# Minibinder mutations against a Single Cache domain-containing protein

Target sequence: MRRTLLLATGLLLAAHTAIASEYATAKDAEAMVTKAISAIKANKQATYDEITAKDPKWVDRDLYPVVYDLQGKVLAHGQNAKQVGKDLIDMKDPDGKLFVKERVDLAQSKGKFWQDYKFTDPVTKKVLPKQMYCEKLEDTVVCAGIYKR

Starting binder: ETVFEAIFKMNEALENADDVDELKEAKKRLVKAVKNTKIGKSKDFLEFLELIDKAIEIFEEYEKGKLSDSKLMSQLYRVQAQLNKVEEEAEKQ

All structures and changes in binding described here were predicted by computation, and none was measured.

## Helix 4 and the periphery

The first design put S74D+E91K, written here as S74→D+E91→K, into the starting binder, which served as the reference. Both positions lay in the binder's helix 4, where S74 hydrogen-bonded to the backbone of target K92 and E91 made no lasting contact. I'd call the pair a predicted loser for binding, and it was dropped. The model could not place the mutant reliably, so there were no new contacts to explain the loss.

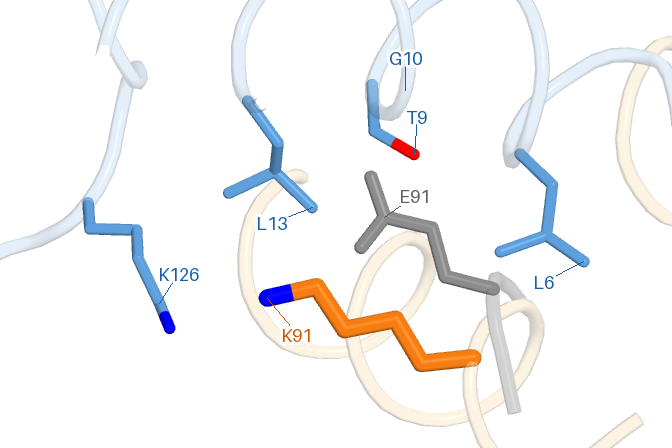
E91→K with target L6, T9, G10, L13 and K126; in close-ups the old side chain is gray, the new one orange and the target's residues blue. These views use one predicted model apiece and draw its polar contacts as dashes; only those that persist from model to model count as bonds in the text.

F4→Y+Y62→F added a hydroxyl to one aromatic ring and removed it from another. Binder F4, in helix 1, had rested against target R3 and L7, while Y62, in helix 3, only grazed target K86. The pair was predicted to weaken binding and was set aside. Again no dependable pose emerged, and the cause stayed open.

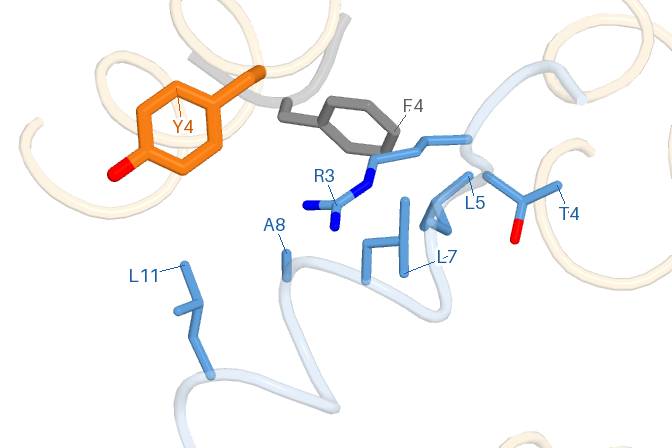
F4→Y, laid onto the earlier design's pose, with target R3, T4, L5, L7, A8 and L11.

D69→E+S70→D altered neighbors in helix 4. Binder D69 had packed on target K86 and D87 and hydrogen-bonded to the D87 backbone. Binder S70 lay against target L88 and D90, with hydrogen bonds along the backbone from D87 to M91. In the presence of these mutations, predicted binding appeared diminished, and the reference stayed. The pose was uncertain, but extra negative charge beside target D87 and D90 may have been unwelcome.

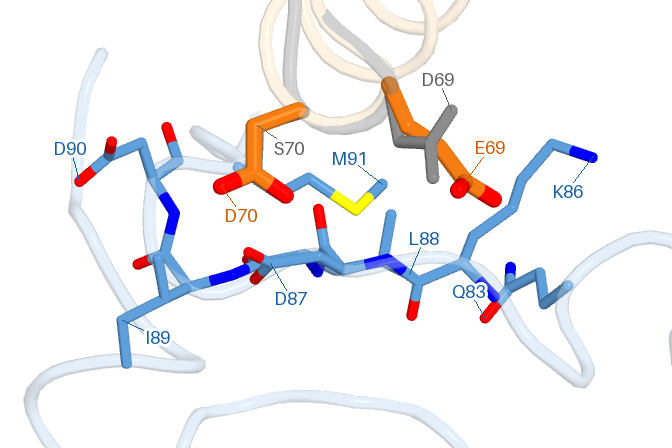
D69→E+S70→D, laid onto the earlier design's pose, with target Q83 and K86 through M91.

E91→K+Q93→K placed lysines at the binder's C-terminal end, where neither old residue held a steady contact. I'd call the pair neutral for predicted binding, and it was not kept. The pose shifted, yet neither lysine settled on the target. Since E91→K was tolerated here, S74→D became the likelier suspect in the first design, although it was never tested alone.

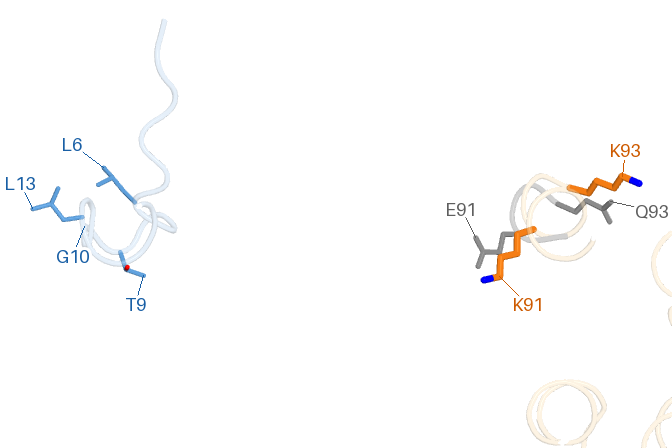
E91→K+Q93→K with target L6, T9, G10 and L13.

## Positions 16 and 81

N16→Y+A81→Y introduced a large ring into each of helices 1 and 4. Binder N16 had made a backbone hydrogen bond with target K82, and A81 had touched target P94. The pair was predicted to strengthen binding greatly and became the reference. In a shifted pose, Y16 packed on target N80 and K82, while Y81 covered target P94, K118 and V127. Binder E15 gained a backbone hydrogen bond with target N80, and binder Q80 and N84 reached target V127. Broader packing probably helped, though this design could not divide the credit between the tyrosines.

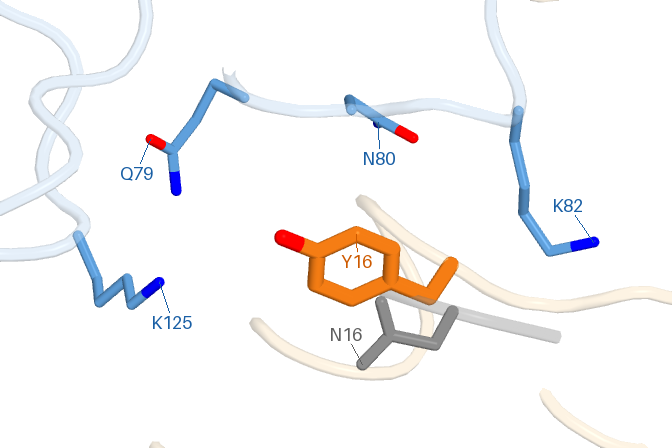
N16→Y with target Q79, N80, K82 and K125.

Y81→M exchanged the ring lying on target P94, K118 and V127 for a flexible nonpolar chain. With methionine there, predicted binding appeared sharply diminished, so Y81 stayed. M81 still touched P94 and V127 but missed K118, and binder Y77 lost a hydrogen bond to target Q83. This single mutation suggested that greasiness was not enough: a flat, rigid ring can lie across a proline and the hydrocarbon stem of a lysine together.

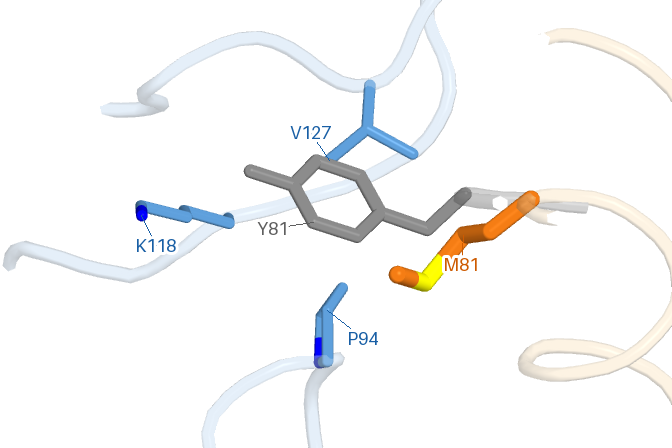
Y81→M with target P94, K118 and V127.

## The target's loops around N80, M91 and P94

S70→V replaced the serine that hydrogen-bonded to the backbone of target D87, D90 and M91 and packed on L88, D90 and M91. I'd call it a predicted loser for binding, and it was discarded. Valine kept the packing without the hydrogen bonds, and binder D69 and E15 lost their bonds to target D87 and N80. New contacts from binder F8 and N11 to target K125 did not compensate. A branched side chain was probably too bulky for such a close approach to the loop.

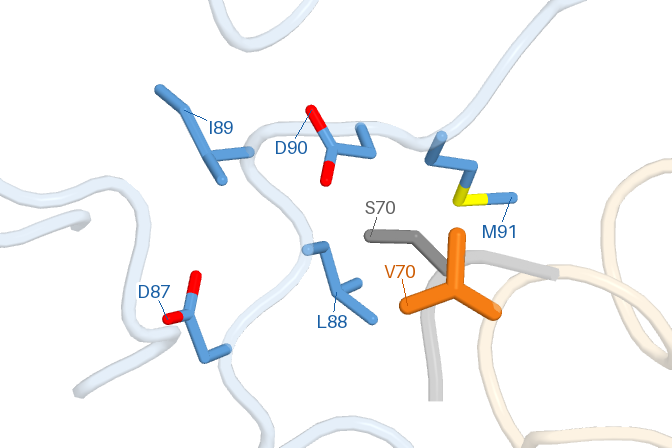
S70→V with target D87, L88, I89, D90 and M91.

E15→S shortened a helix 1 residue whose contact was a backbone hydrogen bond with target N80. It left predicted binding essentially unchanged and was not adopted. S15 kept that bond, and binder Y81 gained one to target K118. The backbone contact evidently did not need glutamate's length or charge.

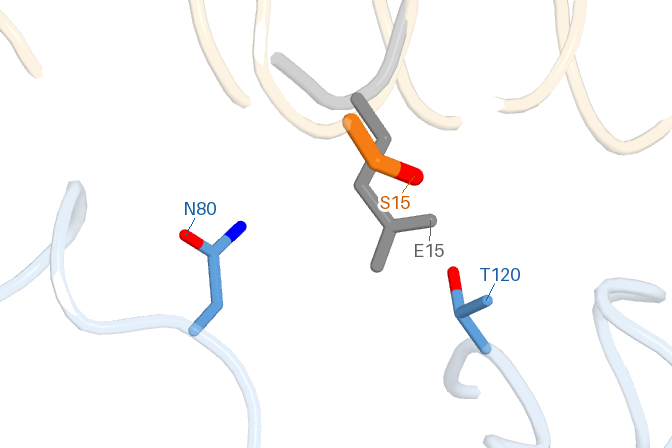
E15→S with target N80 and T120.

S70→A+Y77→L trimmed two helix 4 residues. S70 still held the backbone of the target's D87–M91 loop, while Y77 hydrogen-bonded to target Q83 and packed on M91 and F119. In the presence of the pair, predicted binding appeared enhanced, and this design became the reference. A70 packed on target L88, D90 and M91, L77 settled against target P94, F119 and V127, and binder F8 picked up target K125. Several polar contacts disappeared, including the serine's, so snug nonpolar fit seemed to matter more here than hydrogen bonding. Neither mutation was tested alone.

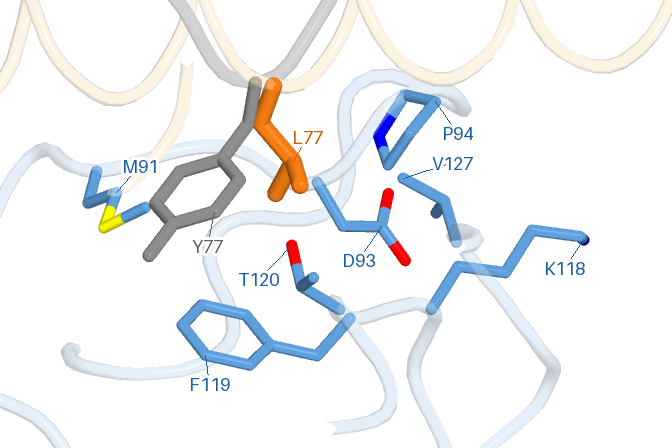
Y77→L with target M91, D93, P94, K118, F119, T120 and V127.

## Helix 1 and its neighbors

E15→L+N84→D removed a charge from helix 1 and added one to helix 4. Binder E15 had its backbone bond with target N80 and touched T120, while N84 packed on target K126 and hydrogen-bonded to the V127 backbone. I'd call the pair neutral for predicted binding, and the reference stood. Both replacements preserved those contacts, which probably explained the tie. L15 also reached target K125, and binder E87 formed a salt bridge with target K126, without net benefit.

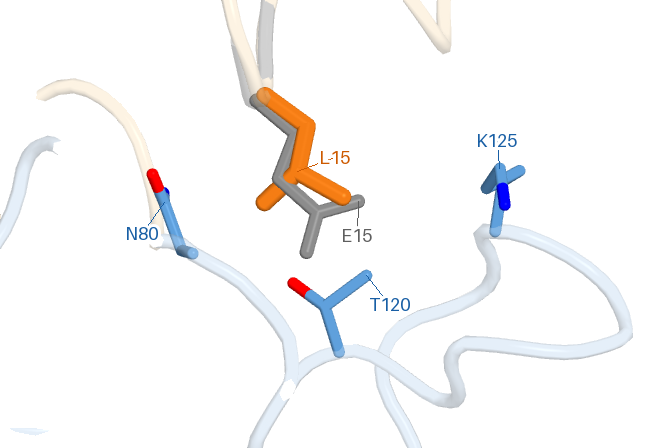
E15→L, with the old binder laid onto the new pose, beside target N80, T120 and K125.

Y16→N+Y81→V replaced both introduced tyrosines. Y16 had hydrogen-bonded to target Q79 and K125 and packed on N80, and Y81 had spanned target P94, K118 and V127. The pair was predicted to weaken binding and was rejected. The pose moved, N16 returned to its backbone bond with target K82, and V81 touched only P94 and V127. The missing K118 contact echoed the methionine design, but either mutation could have contributed.

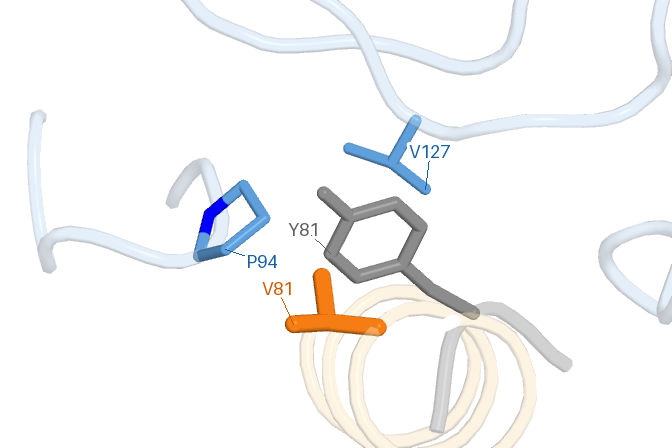
Y81→V, with the old binder laid onto the new pose, beside target P94 and V127.

F8→L+D18→P changed helix 1 and the loop after it. Binder F8 had leaned on target K125, and D18 had packed and formed a salt bridge with target K82. With these mutations, predicted binding appeared diminished, and neither was kept. Both new residues lacked steady contacts, and binder Y16 slipped off target N80, although it and A17 gained backbone bonds with K82. The lost ring, the lost charge or proline's backbone constraint could each have been responsible.

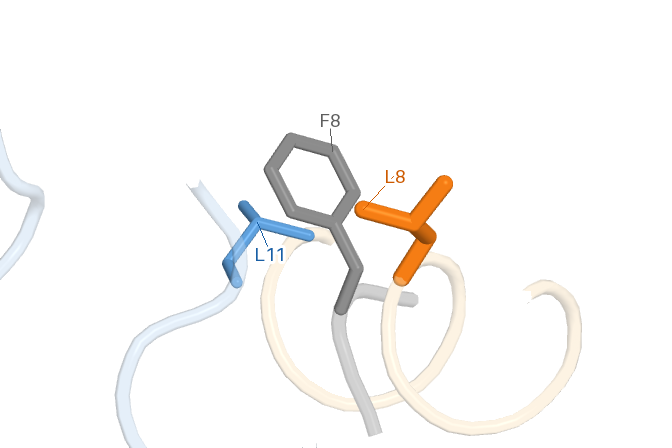
F8→L, with the old binder laid onto the new pose, near target L11.

Y16→L removed the ring that packed on target N80 and the hydroxyl available for hydrogen bonds with target Q79 and K125. I'd call it a predicted winner for binding, and it became the reference. L16 kept the N80 packing, while binder E15 took up a hydrogen bond to Q79. A compact, helix-friendly side chain probably supplied the useful contact while leaving room for its neighbor. The tyrosine's own hydrogen bonds seemed dispensable.

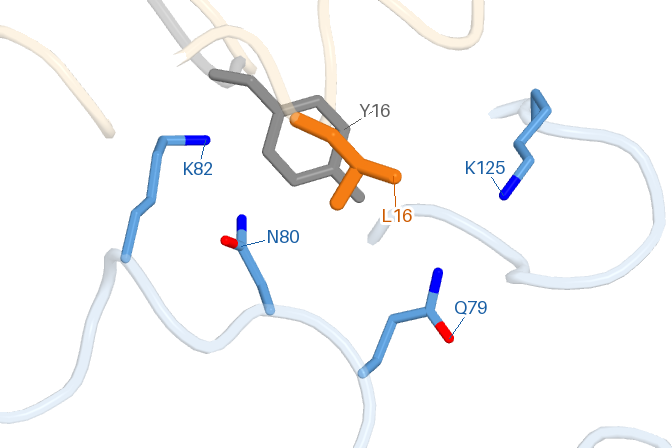
Y16→L with target Q79, N80, K82 and K125.

F8→Y+N11→Y put two tyrosines on helix 1, where F8 packed on target K125 and N11 merely brushed it. The pair left predicted binding about the same and was not carried forward. Both rings lay against K125, suggesting that more aromatic surface on this lysine added little.

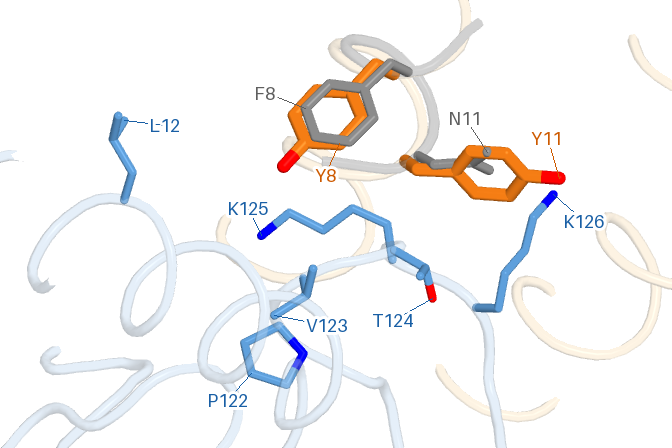
F8→Y+N11→Y with target L12 and P122 through K126.

## Helix 4 along the target's D87–P94 stretch

L16→H+A70→R made two nonpolar positions polar. Binder L16 had packed on target N80, and A70 on target L88, D90 and M91. In the presence of the pair, predicted binding appeared greatly diminished, so the reference was retained. The new contacts looked attractive: H16 kept N80 and added a backbone bond with target K82, while R70 kept its packing and formed salt bridges with target D87 and D90. Binder E15 lost its bond to target Q79, but the contacts hardly explained so large a drop. Crowding at position 70 would fit the valine result, though histidine could not be excluded.

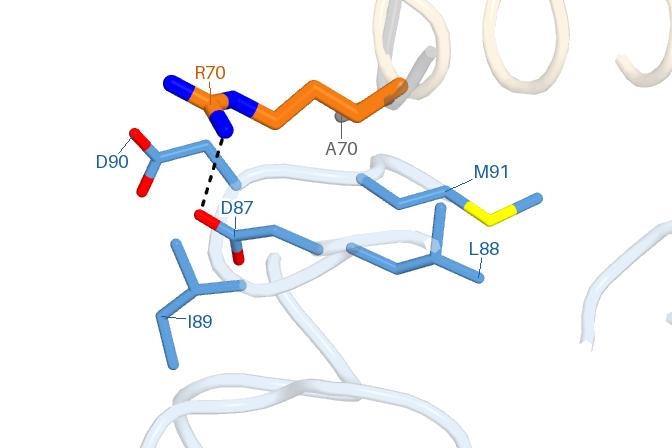
A70→R with target D87, L88, I89, D90 and M91.

Y81→R put a long, positively charged side chain in place of the ring on target P94, K118 and V127. I'd call it a heavy loser for predicted binding, and Y81 remained. No trustworthy pose was found. Arginine probably suited the nonpolar patch poorly and may also have been repelled by K118.

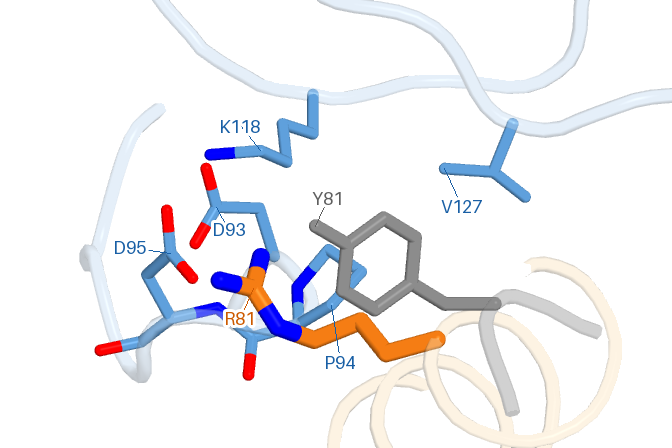
Y81→R, laid onto the earlier design's pose, with target D93, P94, D95, K118 and V127.

R78→K swapped one positive residue for another at a helix 4 position that only skimmed target P94. It left predicted binding effectively unchanged and was not retained. K78 made the same glancing contact, as expected of a conservative change at the rim.

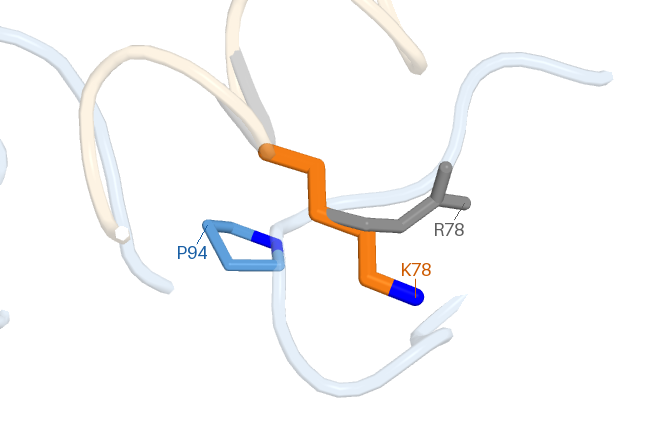
R78→K with target P94.

## What the target wants

The best design was the reference established by Y16→L. It differed from the start by N16→L+S70→A+Y77→L+A81→Y, had a confidently modelled interface and was predicted to bind far better.

Final binder: ETVFEAIFKMNEALELADDVDELKEAKKRLVKAVKNTKIGKSKDFLEFLELIDKAIEIFEEYEKGKLSDAKLMSQLLRVQYQLNKVEEEAEKQ

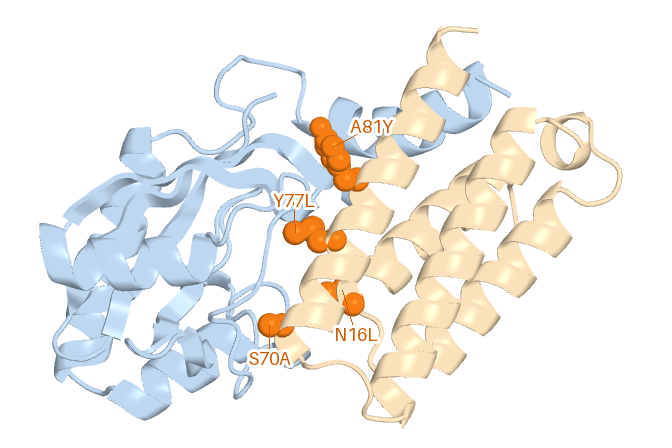
The whole final complex, with the target pale blue, the binder pale orange and side chains that differ from the start as orange spheres.

The predictions favored a largely nonpolar helix 4 face as the core of the interface. The clearest preference was tyrosine at binder position 81, across target P94, K118 and V127. Beside it, they favored leucine at 77 against target P94, F119 and V127, together with a small alanine at 70 against target L88, D90 and M91. In helix 1, they preferred leucine to tyrosine at 16, packed on target N80.

Supporting contacts ran from binder M73 to target M91, from S74 and N84 to the backbone of target K92 and V127, and from F8 to target K125. Binder positions 11, 15 and 78 tolerated the substitutions tried.

The predictions argued against methionine or arginine at 81 and valine at 70. Designs with a charge at 70 or 74, or without F8 and D18, also fared worse, though those changes came only in pairs. Overall, the predictions favored side chains sized to their patch over additional hydrogen bonds or salt bridges.